The target was a transglycosylase.

Target sequence: MFKKAPQYIMEKVEKENNILGEDLSLDIYYKGVKLTVKRHPETGHVNGYITLPSDINEKEYDSLEKRAHRGITYDDYDYEGKRVLGFDCAHAWDMTPYAIIGSLDDQYRDLEYVLSILKDMAEYVKKDE

Starting binder sequence: SRRAYRAVLRELDREGLADARVAFQKSYDFSRGRLDAAEFRRLLEQFGVDPAIAEKLVEIYRQ

The predicted pose of the binder on its target:
């Protein structure tokens, strides 16, 4: 039986969803890099995605994986052929607020947290601009 | 391996198995990547994953 998150978390999620809009997804450009945040509609956790502006080598990939929340769990190409890397907030100790799978002591990784990580990743890929 | 882990996540996403995906990730992390195939199969059964889909996922995980 899945429980929902405590009320104070659900209130934050509602405010964040107003920012995300009907699609529960928001694209922003930060230092010319496309960043995407999405809420999973069934579990309520937030995912972060960075669209790479250019090819990266293995060392750069490893550095991005260290910056991502618990590693890269999405690695695919978009419609235009650009590589997109992503991470999710549904790991151990992460709260999935629509359907708690784990402990009520798990931490909700909110929109601001995910966006701050994505901005750090964007700064890494643009460090020599 | 990390490759097998990501391949399982990709297949769980394709099948729309969100709850099983989260449970898998939590179990994998708690075990520090030592979740074996038998444990993974039991997890999939616990979450009511169709047996044919579960078998496919277990085979991907073994790679």
């Amino acid at each position: 039986m899945f429980k929902k998150a405590p009320q104070y978390i659900m209130e934050k999620v509602e405010k964040e969803n107003n920012i995300l809009g009907e699609d529960l997804s928001l694209d922003i450009y930060y230092k010319g890099v496309k960043l995407t945040v999405k809420r999973h509609p069934e579990t309520g956790h937030v995912n972060g995605y960075i669209t790479l502006p250019s090819d990266i080598n293995e060392k750069e990939y490893d550095s991005l994986e260290k910056r991502a929340h618990r590693g890269i769990t999405y690695d695919d190409y978009d419609y235009e052929g650009k590589r997109v890397l992503g991470f999710d907030c549904a790991h151990a100790w992460d709260m999935t607020p629509y359907a708690i799978i784990g402990s009520l002591d798990d931490q909700y990784r909110d929109l601001e947290y995910v966006l701050s990580i994505l901005k750090d990743m964007a700064e890494y890929v643009k460090k020599d601009e | 391996s990390r490759r097998a882990y990501r391949a399982v996540l990709r297949e769980l996403d394709r099948e729309g198995l969100a709850d099983a995906r989260v449970a898998f990730q939590k179990s994998y992390d708690f075990s520090r990547g030592r979740l074996d195939a038998a444990e993974f199969r039991r997890l999939l059964e616990q979450f009511g994953v169709d047996p044919a889909i579960a078998e496919k996922l277990v085979e991907i995980y073994r790679q």

All structures were modeled, and the effects on binding are computed estimates that have not been tested experimentally.

## Design 1: G16E/V22R

G16E/V22R was predicted to be very harmful to binding. In the starting binder, Val22 on helix 2 rested against target Ala90, Thr96 and Ile101, while loop residue Gly16 grazed target Glu42. The variant could not be placed reliably and was dropped. A long, charged arginine probably suited the largely nonpolar patch poorly, although Glu16 may have contributed.

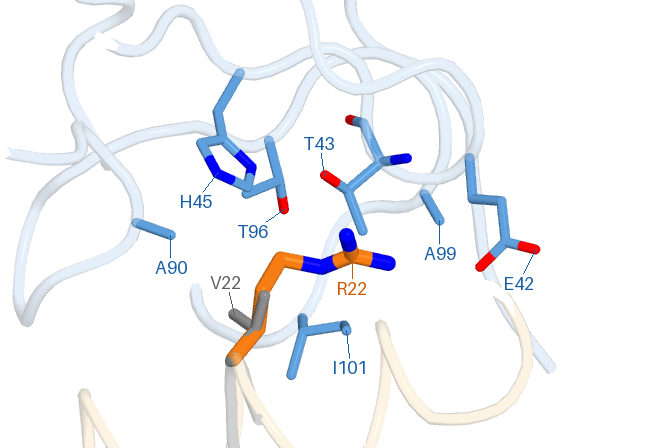
V22R overlaid on the earlier pose, with the old side chain gray, the new one orange and target residues, including Ala90, Thr96 and Ile101, blue. Dashes in these pictures mark polar contacts in a single prediction; the discussion ignores those that don't recur across predictions.

## Design 2: Y5F

On this prediction, Y5F would make binding weaker. Tyr5 on binder helix 1 had only marginal contact with target Thr73 and His91, yet removing its hydroxyl left the binding mode uncertain. The contacts did not explain the loss, and tyrosine was retained.

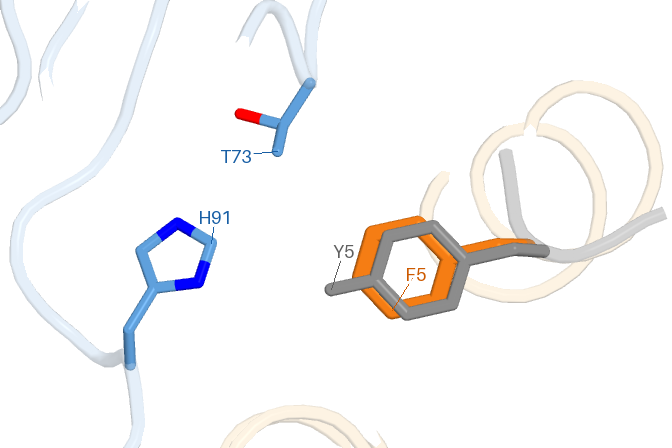
Y5F beside target Thr73 and His91.

## Design 3: R6L/V22L

Modeled binding strength for R6L/V22L was lower than for the starting binder, still the best design so far. Arg6 on binder helix 1 had formed a salt bridge with target Glu65 and hydrogen bonds to target Tyr61 and the Ile72 backbone. A leucine side chain can make none of these, and at position 22 it may have crowded the space valine filled. No dependable pose emerged, and the two effects could not be separated.

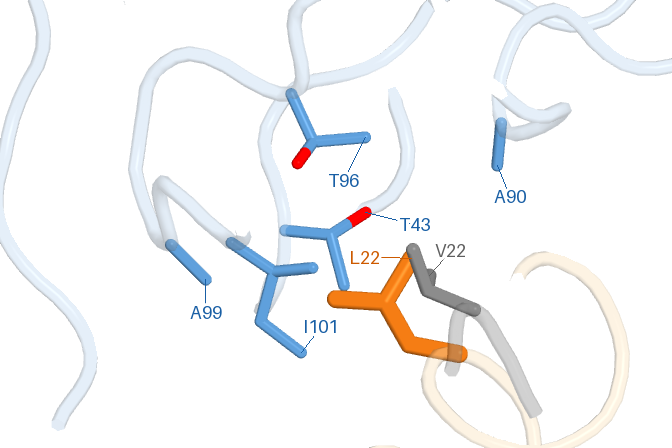
V22L near target Ala90, Thr96 and Ile101.

## Design 4: D29Y

The computed verdict on D29Y was strongly detrimental. Asp29 on binder helix 2 had paired with target Arg70, hydrogen-bonded to target His91 and the Ala92 backbone, and lain against Ala92. The variant had no reliable placement and was discarded, plausibly because a bulky neutral ring could not reproduce this compact polar network.

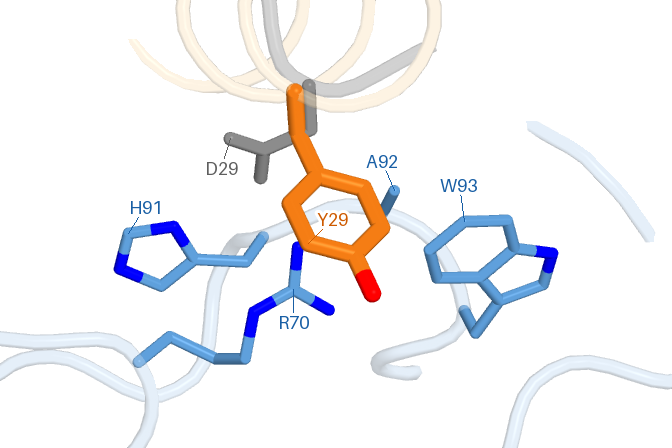
D29Y overlaid on the earlier pose, with target Arg70, His91, Ala92 and Trp93.

## Design 5: D29H

Relative to the best design so far, D29H greatly lowered predicted affinity and was not kept. The model settled on no convincing complex. Histidine can form hydrogen bonds, but it is larger than aspartate and offers target Arg70 no negative charge, suggesting that polarity alone was insufficient.

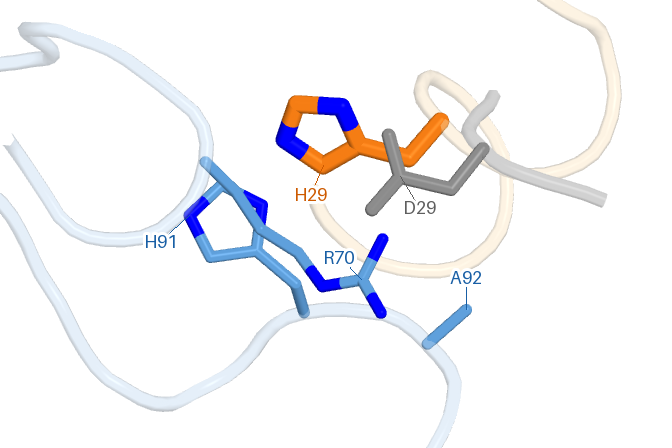
D29H beside target Arg70, His91 and Ala92.

## Design 6: R2M/D29V

With R2M/D29V, the binder was expected to be a much looser partner. Arg2 on its first helix had engaged target Glu65 through a salt bridge and the Ile72 backbone through a hydrogen bond. Both replacements thus exchanged a paired charge for a nonpolar group, and either could explain the loss. The pose was uncertain, and neither was kept.

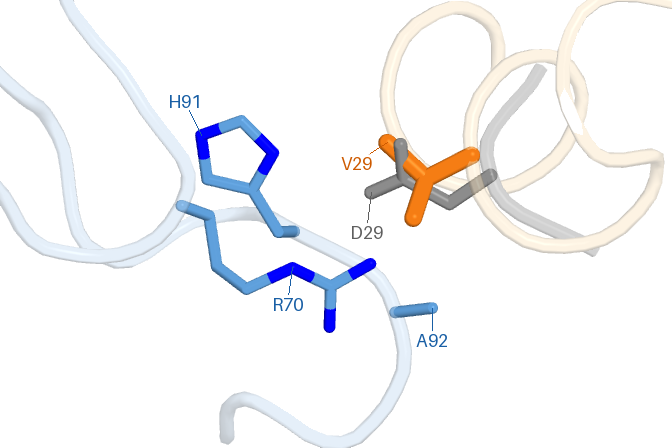
D29V overlaid on the earlier pose, with target Arg70, His91 and Ala92.

## Design 7: L9F/F47Y

For modeled binding, L9F/F47Y was very harmful. Binder Leu9 on helix 1 had contacted target Thr73, and binder Phe47 on helix 3 had contacted target Phe2. Extra bulk at either site may have disturbed the fit, but without a trustworthy pose the cause remained open. The pair was discarded.

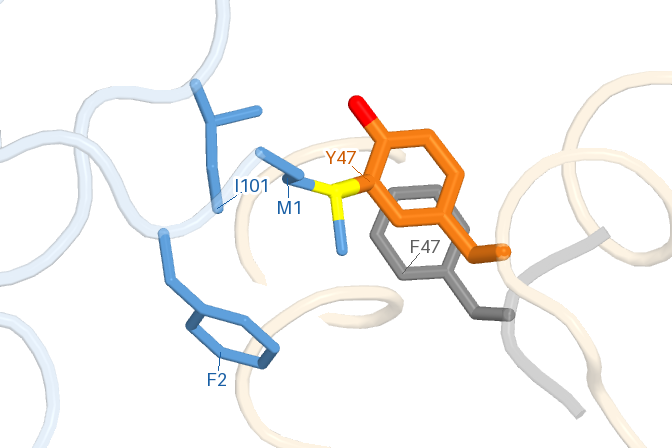
F47Y near target Met1, Phe2 and Ile101.

## Design 8: L9V/R10V/F30D

The prediction indicated that L9V/R10V/F30D would make binding much weaker, leaving the starting binder in place. On helix 1, the replacements shortened the side chain facing target Thr73 and removed Arg10's salt bridge to target Asp76. On helix 2, a carboxylate replaced the Phe30 ring that had covered target Ala92 and Trp93. Any of these could have been costly, and no bound arrangement was well supported.

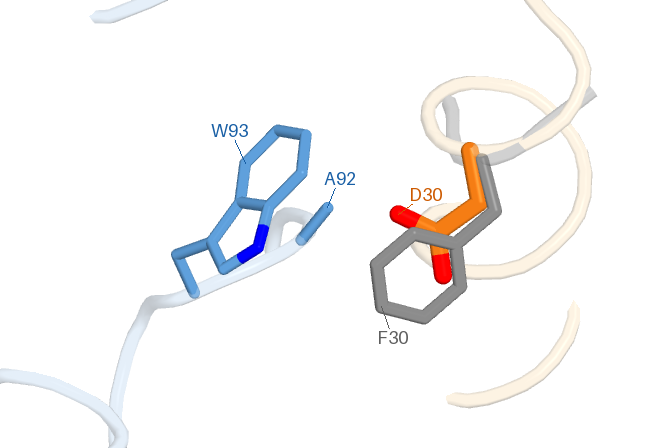
F30D overlaid on the earlier pose, with target Ala92 and Trp93.

## Design 9: D19F

Predicted binding strength for D19F was far higher than for the starting binder. Asp19 on binder helix 2 had lain against target Phe2 and Ile101, nonpolar neighbors that offer a charge little compensation. Phenylalanine kept those contacts and also reached target Glu42, Thr43 and Ala99, probably burying more hydrophobic surface. This became the best design so far.

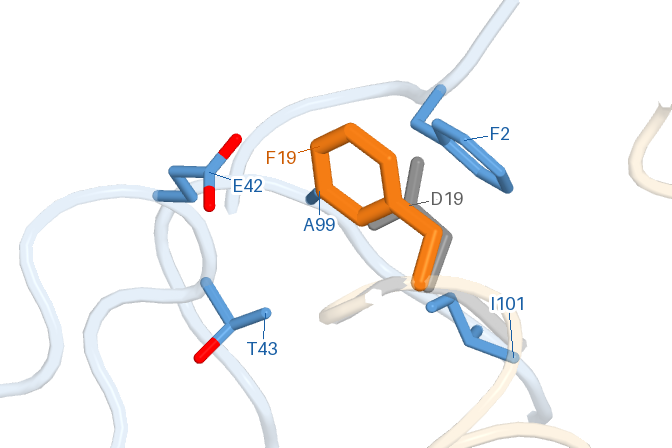
D19F among target Phe2, Glu42, Thr43, Ala99 and Ile101.

## Design 10: Y5Q/L9K

Added to design 9, Y5Q/L9K was computed to be detrimental and was dropped. Binder Gln5 made no persistent contact, and Lys9 only brushed target Thr73, where leucine had packed. Elsewhere, binder Arg6 lost its hydrogen bond to target Tyr61. A looser helix 1 apparently outweighed new contacts from binder Gln25 to target Ala90 and His91.

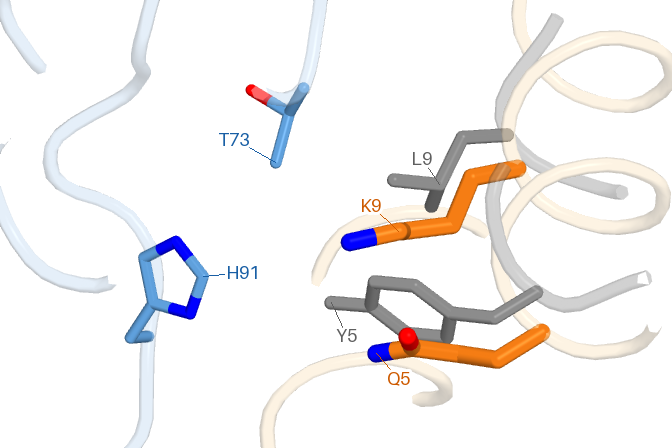
Y5Q/L9K beside target Thr73 and His91.

## Design 11: A18P/F30L/F47Y

Relative to design 9, A18P/F30L/F47Y raised predicted affinity. Binder Pro18 kept alanine's contact with target Glu42 and added target His40; it sat near the start of helix 2, where proline is often tolerated. Binder Leu30 still met target Ala92 and Trp93, and Tyr47 still met target Phe2. The added contact may have helped, but no replacement was tested alone. All three were carried forward.

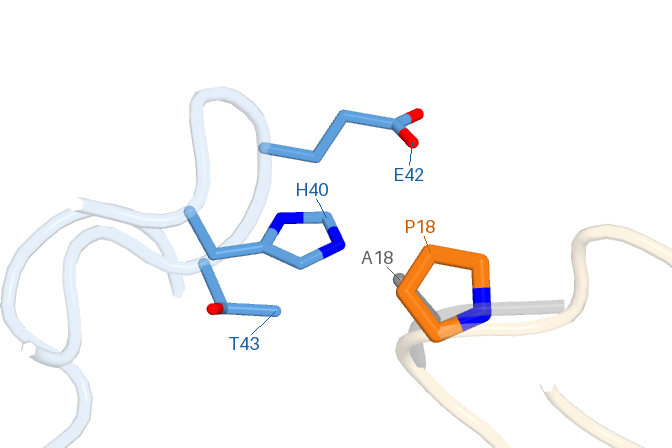
A18P near target His40, Glu42 and Thr43.

## Design 12: R10K

With R10K, the binder was expected to hold the target about as tightly as before. In the model of design 11, binder Arg10 only skimmed target Asp75 and Asp76, whereas lysine formed a salt bridge with Asp76. Either positive side chain seemed adequate beside this acidic strand, and arginine stayed.

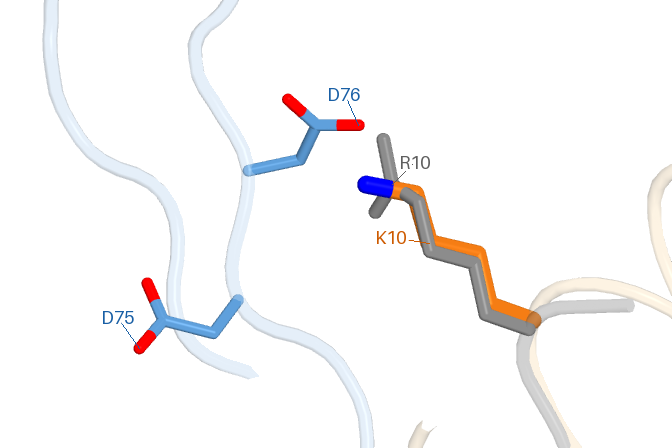
R10K beside target Asp75 and Asp76.

## Design 13: D29S

D29S was harmful to predicted binding, so design 11 remained the best design so far. Serine still touched target Ala92 but lost the salt bridge to target Arg70 and the hydrogen bonds to His91 and the Ala92 backbone. New packing by binder Gln25 and Lys26 apparently could not replace the carboxylate.

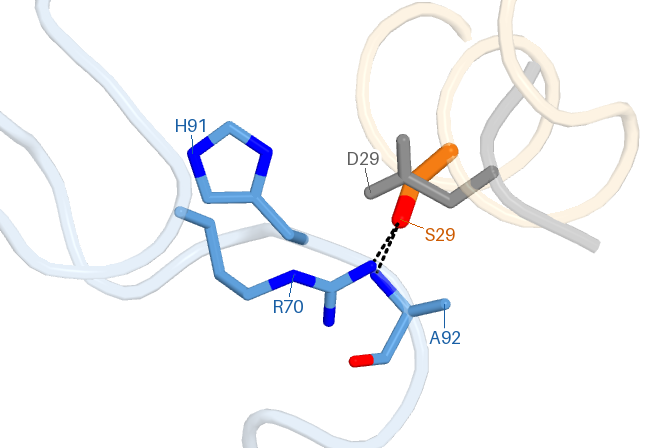
D29S with target Arg70, His91 and Ala92.

## Design 14: Q25N/I53V

According to the model, Q25N/I53V would make binding stronger. On binder helix 2, the shorter Asn25 preserved the hydrogen bond to target Asp88, added one to the target's Ala90 backbone, and nestled against Ala90 and His91. Position 53 on helix 4 had no lasting target contact before or after. The contacts pointed toward Asn25, although an indirect effect of Val53 could not be excluded. Both were carried forward.

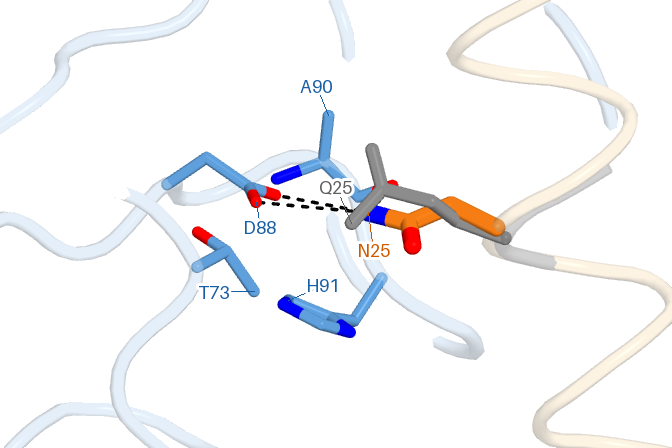
Q25N among target Thr73, Asp88, Ala90 and His91.

## Design 15: D29Y

Computed binding strength for D29Y was far lower than for design 14, and aspartate was retained. Tyrosine lay against target Arg70, His91, Ala92 and Trp93, but the Arg70 salt bridge became a hydrogen bond, and aspartate's hydrogen bonds to His91 and Ala92 disappeared. Broader packing seemed a poor substitute, even with new contacts from binder Tyr5 and Lys26 to target His91.

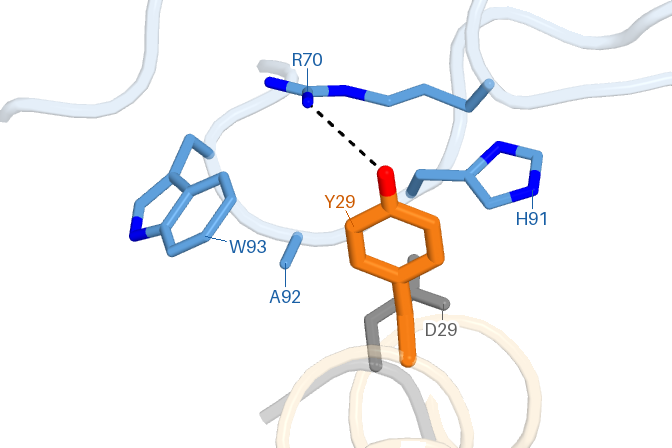
D29Y beside target Arg70, His91, Ala92 and Trp93.

## Design 16: R2W/D29Y

The prediction for R2W/D29Y was strongly detrimental, and the pair was dropped. Binder Trp2 made only glancing contact with target Glu65 and Ile72, in place of arginine's salt bridge to Glu65. Binder Tyr29 again offered target Arg70 a hydrogen bond without a complementary charge. D29Y alone had caused a large loss, so the cost of tryptophan was unclear.

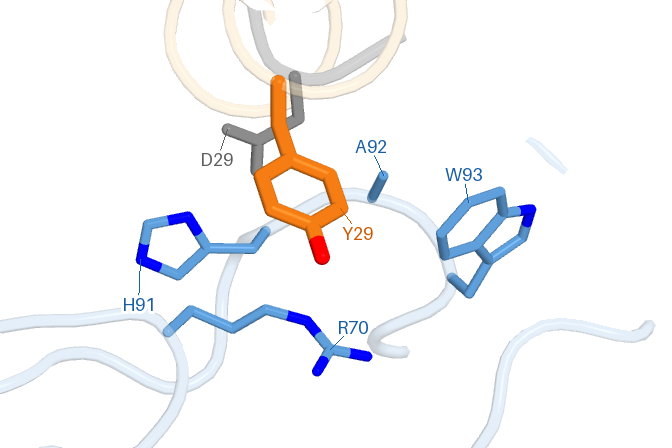
D29Y with target Arg70, His91, Ala92 and Trp93.

## Design 17: R10K/P18A/N25K

Relative to design 14, R10K/P18A/N25K sharply lowered modeled affinity and was not kept. Binder Lys10 maintained a salt bridge to target Asp76, while Ala18 gave up the contact with target His40. Binder Lys25 paired with target Asp88 but lost the hydrogen bond to the Ala90 backbone. Since R10K alone had been neutral, the changes at positions 18 and 25 were the likelier causes.

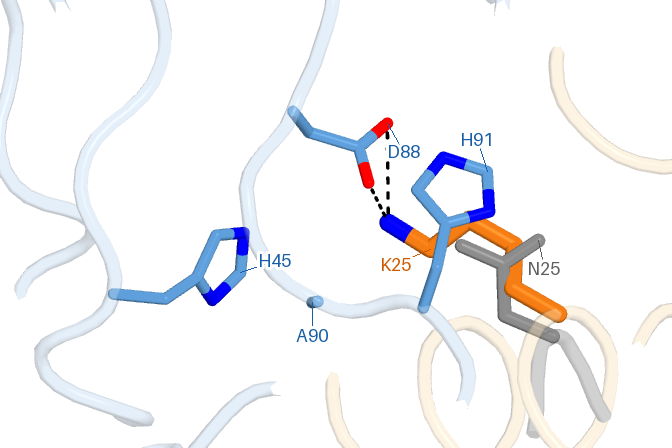
N25K near target His45, Asp88, Ala90 and His91.

## Design 18: R21H/V22T

With R21H/V22T, the binder was predicted to be a far looser partner, and its position on the target became uncertain. Arg21 on binder helix 2 had formed a salt bridge with target Asp88, which a shorter, mostly neutral histidine was unlikely to sustain. Threonine preserved valine's shape but brought a hydroxyl to a largely nonpolar site. Either could have contributed, and both were discarded.

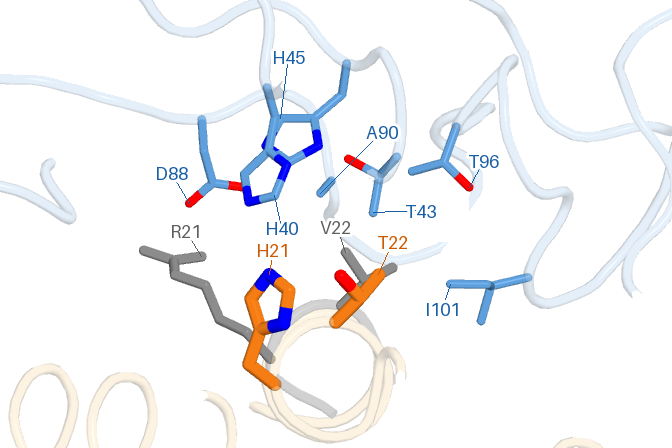
R21H/V22T with target residues including Asp88, Ala90, Thr96 and Ile101.

## Final design and target preferences

Design 14 was the best overall. It carried A18P/D19F/Q25N/F30L/F47Y/I53V and was predicted to bind far better than the starting binder, with a confidently modeled interface.

Final binder sequence: SRRAYRAVLRELDREGLPFARVAFNKSYDLSRGRLDAAEFRRLLEQYGVDPAVAEKLVEIYRQ

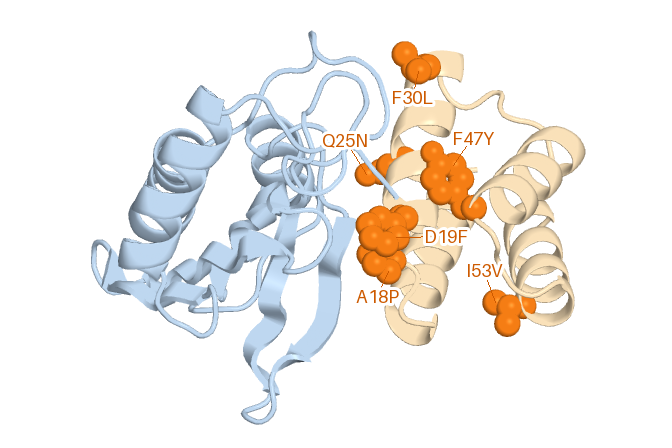
The final complex, with the target pale blue, the binder pale orange and side chains that differ from the start shown as orange spheres.

The predictions favored an interface carried by binder helix 2, with phenylalanine at 19 against target Phe2 and Ile101, and aspartate at 29 facing target Arg70, His91 and Ala92. Single replacements supported both choices. Combined replacements suggested, less directly, proline at 18, arginine at 21, valine at 22, asparagine at 25 and a hydrophobic residue at 30. Binder Lys26, never varied, bonded to the target backbone and Asp106.

On helix 1, the models favored positive charges at 2, 6 and 10 facing target Glu65 and Asp76, along with Tyr5 and Leu9, while an aromatic residue at 47 on helix 3 covered target Phe2. They argued against polar or larger residues at 22, against trading salt bridges for bulk, and most consistently against replacing binder Asp29.